The target is a bacterial transcriptional regulator of the AraC family.

Target sequence: MDKTIKTELGNIQKVKVEKMYFLYTEVANDPESQQAAWPQFEASFPSLTGRKMFGLDYDDRKAYRVCSLVLDQDEGETYGLDQFEFEGGDYMRLRLNFEPPKLYEMIGPAYGLLIGQYEDSIDWSLPFIEQYKAHNILDIMVPVKGEE

The binder is an antibody Fv, starting from: VH: EVKLHQSGAELVNPGASVKISCKAPGYTFTIALIEWVKQRPGHGLEWIGEIIRPRGRKNYNEKFKDKATFTADTSSNTAYMQLSSLTSDDSAVYYCAKGRIIYWGQGTTVTVSS VL: DIELTQSPSSMYASLGERVTITCKASQDIYGFLNWFQQKPGKSPKTLIYHADELADGVPSRFSGSGSGQDYSLIISSLEFEDMGIYYCLQNFLFPFTFGGGTKLELK

Predicted starting complex, target first:
């Protein structure tokens, strides 16, 4: 039975992130590079309809990947992008539900809350994940070590 | 229990630099998030900034961006703050803190001689 | 910057008295508020974090409440060891900021 922790920013829940295949580009993980990467990445696709967008922040490489799930409709098309397999892992997920631009204002506080709460449990070999679920829904996830 | 241990008091000349250390002994993994705080009588407490080891990120209060420099040594599980171009206004007690300012170090007194 | 206005700036109270200290933020901080105590010559000791969470080892006579912009620290029955200066801190948005302090003295 999964625990759900309520906060003023939203609910925190332990989740298992399954294996995923991504089309991606990689940039430095500073805010400026990350912000610039999204429009360029999105322009690679003829349409964003149905695409599932993720940001992966790799501390150990000081890198950020803007990612989209590979879709059956792509039929192997890469659109000039790189592809990788993400193995998944155990994550603590905070689900933000705010109207933009307030949604984006909450990203910093969300990371601060999760890092502060789970600092000793974080698996620094895995990326932090931003999953863009909907216009007003953003999942912020930090990886946690397995039991023990 | 988390204990932060800071380096000892410093008496320094104007214009010099000082480097303060902050260590969490007994950890099996490195310090991930360290805040730095300045306290002077009559000026209250001021957040200087933070270092987040996992991302290598440093966030500075704009007031201190030209005064303070954060570094860390992962092999020794130690965070550092260097203060440069010291003046009498830099005489203060400096704290490190962990957990987004829940666990405090003991403080390091810096005195800049006149 | 988010300003924290702490009230009162100082007060006298008797042993056993209920003490309330308030902290008002200039904008909503979503419960990102800590309370800490500092005695002369000592490092700060966190009492409350996340507005209402009691820190480990802190006596249960301390409690925190509030949301949005308005937060309180409550000492249900003042003890001699509770003399000192109390501060609030917001850790919601950079730069993190502190209240001006409340000096609590024995009447």
């Amino acid at each position: 039975m999964d625990k759900t922790i309520k906060t003023e920013l939203g609910n925190i829940q332990k989740v298992k992130v399954e294996k995923m295949y991504f089309l991606y580009t990689e940039v430095a993980n500073d805010p400026e590079s990350q912000q610039a990467a999204w429009p360029q990445f999105e322009a690679s696709f003829p349409s964003l309809t149905g695409r599932k967008m993720f940001g992966l922040d790799y501390d150990d490489r000081k890198a950020y990947r803007v990612c989209s799930l590979v879709l059956d409709q792509d039929e192997g098309e890469t659109y000039g992008l790189d592809q990788f397999e993400f193995e998944g892992g155990d994550y603590m997920r905070l689900r933000l539900n705010f109207e933009p631009p307030k949604l984006y204002e909450m990203i910093g506080p969300a990371y601060g809350l999760l890092i502060g709460q789970y600092e000793d449990s974080i698996d620094w070999s895995l990326p932090f994940i931003e999953q863009y679920k909907a216009h007003n829904i953003l999942d912020i996830m930090v990886p946690v070590k397995g039991e023990e | 229990e988390v204990k932060l241990h800071q380096s000892g008091a410093e008496l320094v000349n104007p214009g010099a630099s000082v480097k303060i250390s902050c260590k969490a002994p007994g950890y099996t993994f490195t310090i991930a998030l360290i805040e730095w705080v300045k306290q002077r009588p009559g000026h209250g407490l001021e957040w200087i900034g933070e270092i987040i080891r996992p991302r290598g990120r440093k966030n500075y209060n704009e007031k201190f961006k030209d005064k303070a420099t954060f570094t860390a040594d992962t092999s020794s599980n130690t965070a550092y703050m260097q203060l440069s171009s010291l003046t009498s206004d830099d005489s203060a007690v400096y704290y490190c803190a962990k957990g987004r300012i829940i666990y405090w170090g003991q403080g390091t007194t810096v005195t800049v001689s006149s | 910057d988010i300003e924290l206005t702490q009230s009162p700036s100082s007060m006298y109270a008797s042993l056993g008295e209920r003490v309330t200290i308030t902290c008002k933020a200039s904008q909503d901080i979503y419960g990102f508020l800590n309370w800490f105590q500092q005695k002369p010559g000592k490092s700060p000791k966190t009492l409350i974090y996340h507005a209402d969470e009691l820190a480990d080892g802190v006596p249960s006579r301390f409690s925190g409440s509030g949301s949005g912009q308005d937060y309180s620290l409550i000492i249900s029955s003042l003890e001699f060891e509770d003399m000192g200066i109390y501060y609030c801190l917001q850790n919601f948005l950079f730069p993190f900021t502190f209240g001006g302090g409340t000096k609590l003295e024995l009447k």

The site centres on a helical stretch of the target, with hydrophobic M106, P109, L113 and I115 followed by acidic E119 and D120. Nearby loops contribute I5 to L9, D59 and W124. Binder residues are labelled heavy or light, and all others belong to the target. Numbering runs sequentially along each chain, not by an antibody scheme. All structures and changes in binding here are computed, not measured.

## Step 1

What happens with heavy L33R and light Y30R, which put arginine into each chain's first CDR loop?

Result: The variant is predicted to bind far worse than the starting design, which remains the current lead. Heavy L33 originally rests against I115, while light Y30 lies against L9, F98 and M106 and hydrogen-bonds to K102. The variant cannot be placed reliably. Charge probably suits these greasy surfaces poorly, though either swap could be responsible.

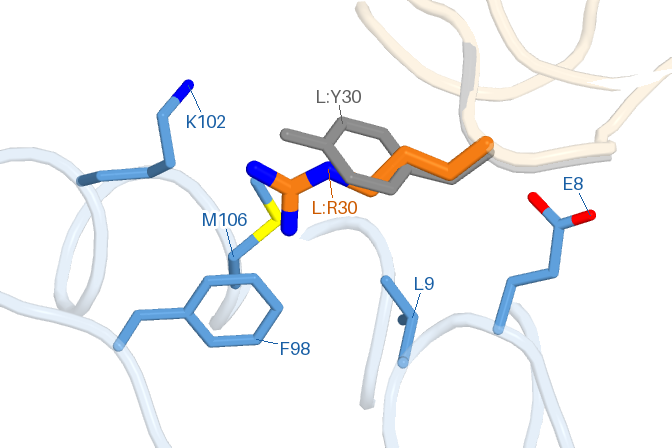
Light Y30R is overlaid on the earlier pose near L9, F98, K102 and M106, with the old side chain gray, the new one orange and target residues blue. These views use one predicted model apiece and draw its polar contacts as dashes; only those that persist from model to model count as bonds in the text.

## Step 2

How does the design respond to heavy L33G, heavy R100L and light G31F?

Result: It is predicted to bind far worse, and the swaps are dropped. In the current lead, heavy L33 meets I115, heavy R100 grazes G112, and the backbone of light G31 hydrogen-bonds to E8. No dependable arrangement emerges afterwards. Removing the leucine may uncover I115, while a phenyl ring in place of glycine may crowd the E8 loop.

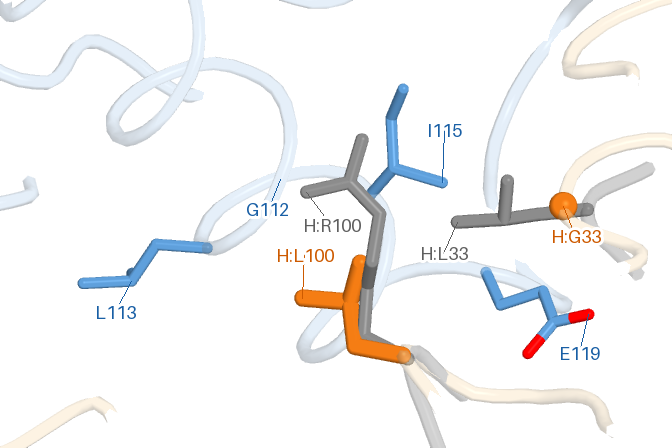
Heavy R100L and L33G are shown with target G112, L113, I115 and E119.

## Step 3

What if heavy L33R is paired with heavy R100W?

Result: This pair is also predicted to bind far worse and is discarded. The variant's position is uncertain, so its contacts are unknown. Arginine again replaces the hydrophobic partner of I115, and tryptophan may be too bulky where heavy R100 only skims G112.

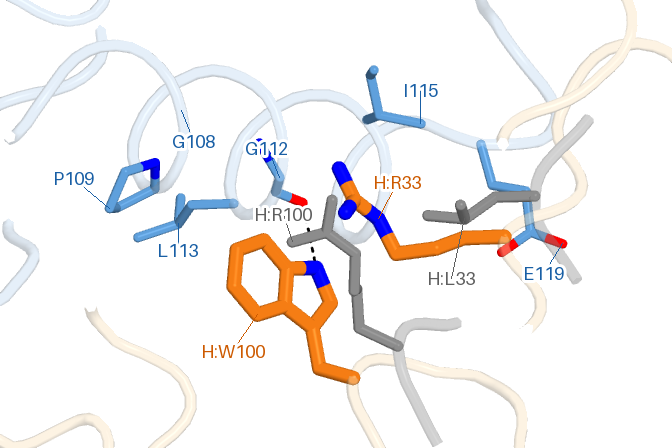
Heavy R100W and L33R appear beside target P109, G112, L113, I115 and E119.

## Step 4

What comes of heavy R55I in CDR-H2 with light L93H in CDR-L3?

Result: The design is predicted to bind worse, so the current lead stands. The backbone of heavy R55 hydrogen-bonds to D59, whereas isoleucine there finds no lasting partner. Light L93 leans on P109, but histidine only brushes E105. Either loss could matter, as could removing a positive charge near an acidic loop.

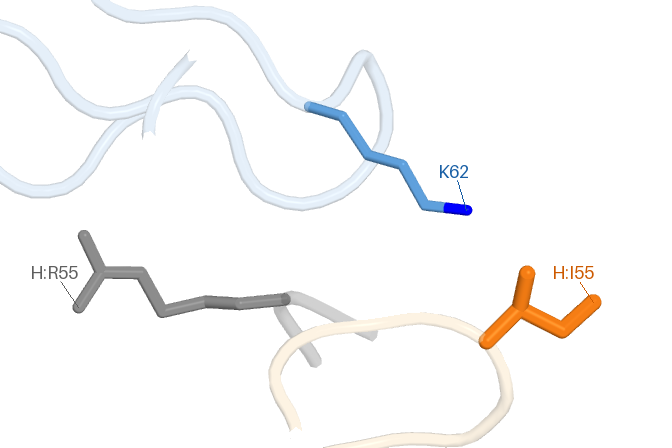
Heavy R55I is shown near K62, with the old binder overlaid on the new pose.

## Step 5

How do heavy L33D and heavy R55P fare together?

Result: They give a variant predicted to bind far worse, and neither is kept. With no trustworthy placement, the reasons are inferred. Aspartate would bring negative charge beside hydrophobic I115 and acidic E119. Proline lacks a backbone NH and restricts the loop, which could disrupt the hydrogen bond from heavy R55 to D59.

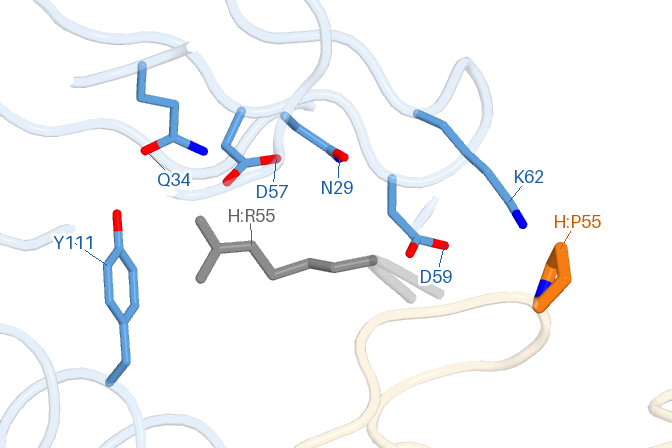
Heavy R55P is overlaid on the earlier pose among N29, D57, D59, K62 and Y111.

## Step 6

What follows from heavy F29Y, I52L and G99S, one swap in each heavy CDR?

Result: This design is predicted to bind better and becomes the current lead. Heavy Y29 lies against D120, as the phenylalanine does before it. Heavy L52 reaches I115 and W124, where isoleucine makes no lasting contact, perhaps because branching farther from the backbone fits this hydrophobic patch. Heavy S99 adds a hydroxyl and a hydrogen bond to E119. These new contacts are plausible causes, but their contributions cannot be separated.

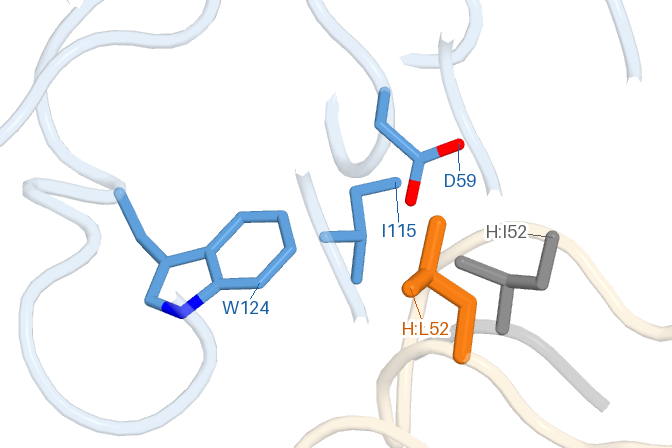
Heavy I52L is shown with D59, I115 and W124.

## Step 7

What is the effect of heavy A32M, heavy L33F and light F92Y?

Result: The variant is predicted to bind far worse and is set aside. In the current lead, heavy A32 sits against E119 and W124, heavy L33 against I115, and light F92 against M106 and P109. The variant has no reliable docked position. Every replacement is larger, so crowding at already snug sites is a reasonable guess.

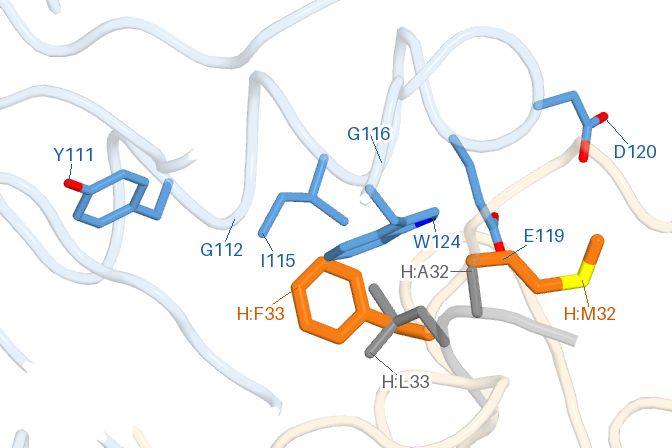
Heavy L33F and A32M are overlaid on the earlier pose near target I115, G116, E119 and W124.

## Step 8

What do the neighbouring swaps heavy G56N and R57T do?

Result: With them the design is predicted to bind worse, and the current lead stays. Heavy R57 forms salt bridges with D57 and D59 and hydrogen-bonds to the N29 backbone, while threonine merely rests on P31. Heavy N56 meets N29, where glycine skims D59 and D60. Light L93 also leaves P109. Gains elsewhere, including a salt bridge from heavy R53 to D59, apparently fail to compensate.

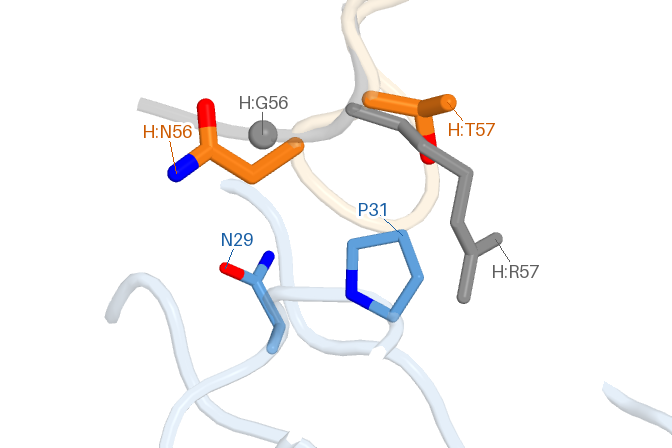
Heavy R57T and G56N are shown with target N29 and P31, the old binder overlaid on the new pose.

## Step 9

How does CDR-H3 take heavy S99P and R100A?

Result: The variant is predicted to bind worse and is not carried forward. Proline touches G116 and E119 but cannot supply the serine's hydrogen bond to E119. Alanine gives up the faint contact of heavy R100 with G112. The carboxylate probably prefers a hydrogen-bond donor, though neither swap is tested alone.

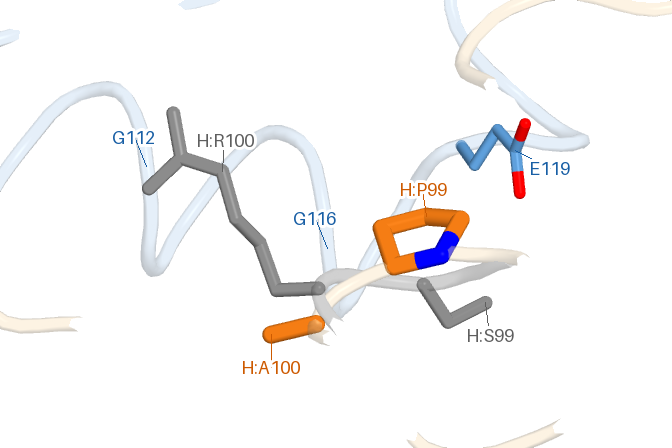
Heavy S99P and R100A appear with target G112, G116 and E119.

## Step 10

What happens when heavy G56R accompanies light L93G?

Result: The design is predicted to bind far worse, leaving the current lead in place. The arginine turns a glancing contact with D59 into a salt bridge, but light G93 loses the leucine's hold on P109 and only grazes E8. The binder shifts, bringing heavy R53 to D59 and heavy P54 to I115 and F128. Those new contacts may come at the expense of the overall fit.

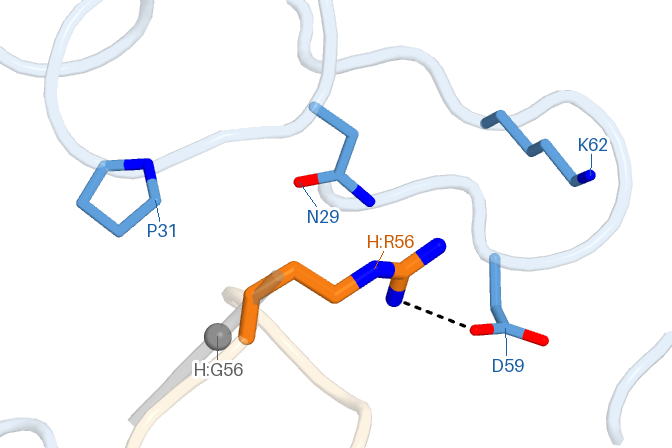
Heavy G56R is shown near N29, P31, D59 and K62, with the old binder overlaid on the new pose.

## Step 11

What if light D52N and E53N turn two CDR-L2 acids into amides?

Result: The variant is predicted to bind better and takes over as the current lead. Neither acid has a stable target contact. Light N52 now brushes K6, while light N53 lies against I5 and K6 and hydrogen-bonds to the K6 backbone. Amides can donate hydrogen bonds and may sit more comfortably near E8. Heavy S99 also engages G116 and heavy R100 settles onto G112, although light Y30 leaves L9 and light L93 leaves P109.

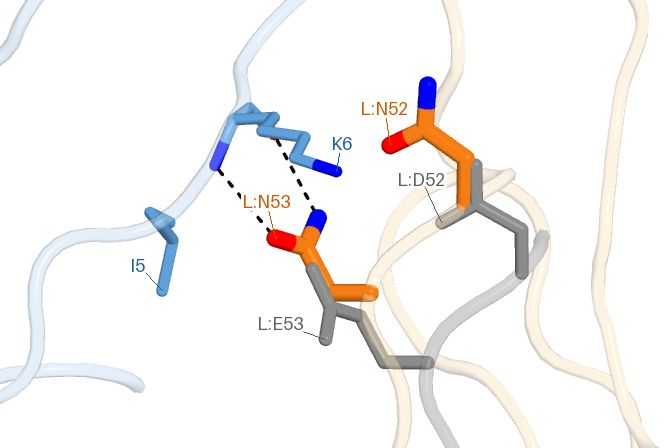
Light E53N and D52N are shown beside target I5 and K6.

## Step 12

How do heavy L33K and light G31R affect the design?

Result: It is predicted to bind far worse, and both are rejected. Light R31 forms a salt bridge with E8 in place of the glycine's backbone hydrogen bond. Heavy K33 loses I115 and the backbone bond to E119, only skimming G112 and E119. The binder moves, parting heavy P54 from W124 and heavy R55 from D57 and F128. The new charge pair seems a poor trade for that packing.

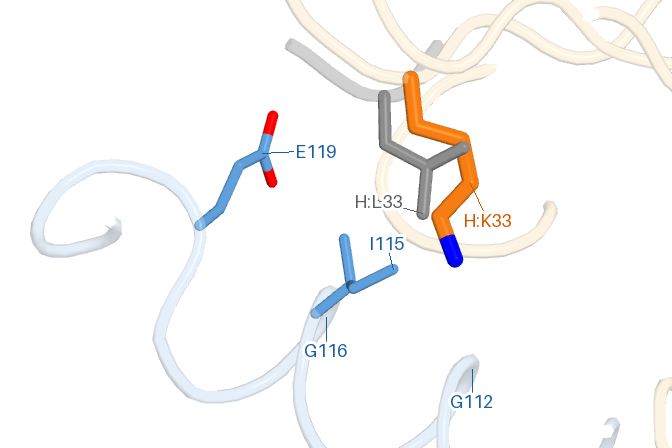
Heavy L33K appears with G112, I115, G116 and E119.

## Step 13

What comes of exchanging two phenylalanines through light F32L and F92D?

Result: This variant is predicted to bind far worse, so both rings stay. Light F32 covers L9, P109 and L113, and light F92 covers M106 and P109. Without them, no convincing complex emerges. Leucine offers less surface and aspartate puts charge against a nonpolar patch, and either could undermine the fit.

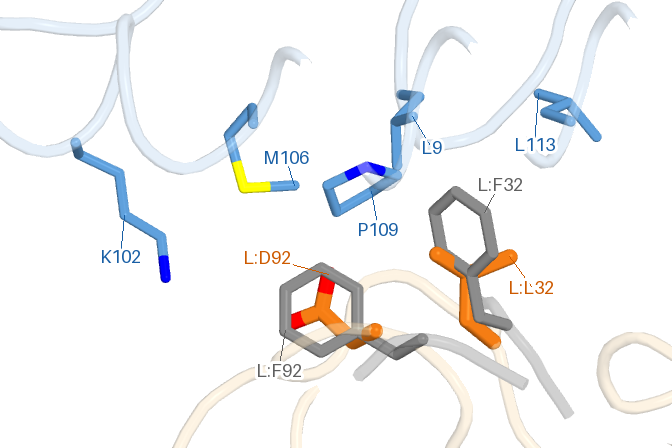
Light F32L and F92D are shown with target L9, K102, M106, P109 and L113.

## Step 14

Where do heavy Y29F, heavy I31L and light N53I take the design?

Result: It is predicted to bind worse, and the current lead is unchanged. Light I53 loses the asparagine's contacts with I5 and K6, including a hydrogen bond its side chain cannot make. Heavy F29 loosens against D120, while heavy position 31 grazes E119 either way. Links from heavy S99 to the G116 backbone, light Y49 to I5 and light D56 to K3 also disappear, so the cost may be spread across both chains.

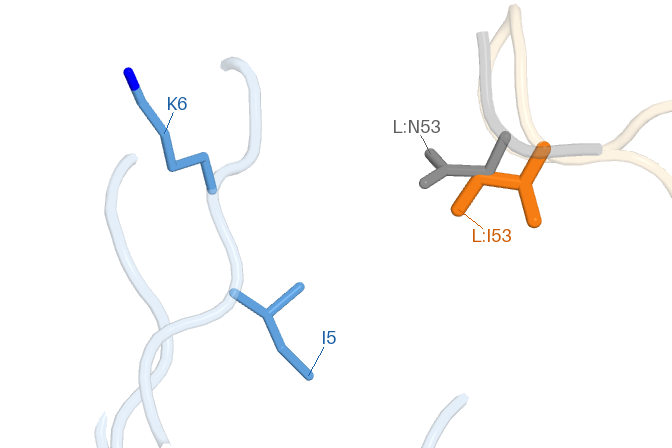
Light N53I is shown beside I5 and K6.

## Step 15

What is the effect of heavy R53A with heavy I101F?

Result: The design is predicted to bind better and becomes the current lead. Neither position holds a target contact before or after, so direct contacts do not explain the outcome. Heavy T30 gains hydrogen bonds to D120, which may reflect an indirect adjustment of the loops.

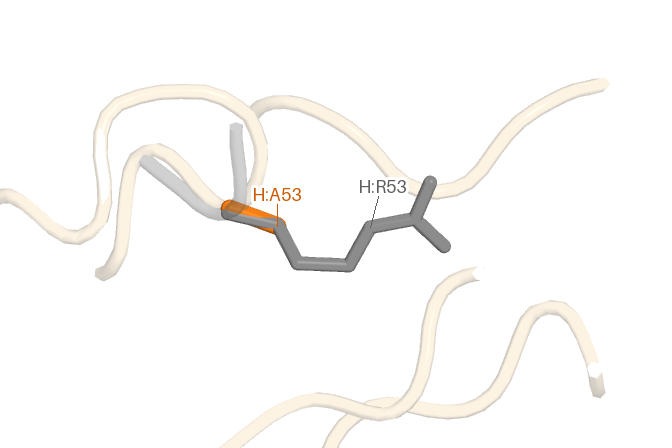
Heavy R53A is shown, with no target residue near enough to draw.

## The resulting design

The best design overall comes from step 15 and is predicted to bind far better than the start, with a confidently modelled interface. It carries heavy F29Y, I52L, R53A, G99S and I101F, plus light D52N and E53N.

Final sequence: VH: EVKLHQSGAELVNPGASVKISCKAPGYTYTIALIEWVKQRPGHGLEWIGEILAPRGRKNYNEKFKDKATFTADTSSNTAYMQLSSLTSDDSAVYYCAKSRFIYWGQGTTVTVSS VL: DIELTQSPSSMYASLGERVTITCKASQDIYGFLNWFQQKPGKSPKTLIYHANNLADGVPSRFSGSGSGQDYSLIISSLEFEDMGIYYCLQNFLFPFTFGGGTKLELK

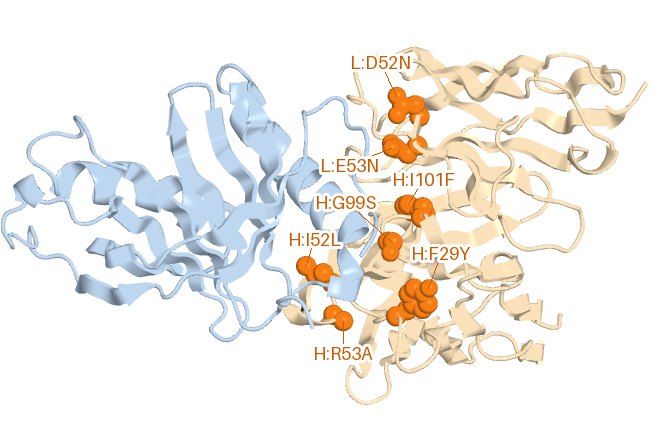
The whole final complex shows the target in pale blue and the binder in pale orange, with side chains changed from the start as orange spheres.

## What does this target want from a binder?

The predictions favor closely fitted hydrophobic side chains along the helix: leucines at heavy 33 and 52 against I115, small heavy A32 beside W124, and aromatic light Y30, F32 and F92 over the patch around target M106, P109 and L113.

Around that core they favor polar partners. Heavy T30, K98 and S99 offer hydrogen bonds or positive charge to target E119 and D120. Arginines at heavy 55 and 57 suit the acidic area around D57 and D59, and light N53 suits the K6 backbone.

They argue against charge or extra bulk on the hydrophobic patches, and against trading existing packing for a salt bridge. Every variant that replaces heavy L33 or light G31 is predicted to bind far worse, though always alongside other swaps, so keeping both is the cautious choice.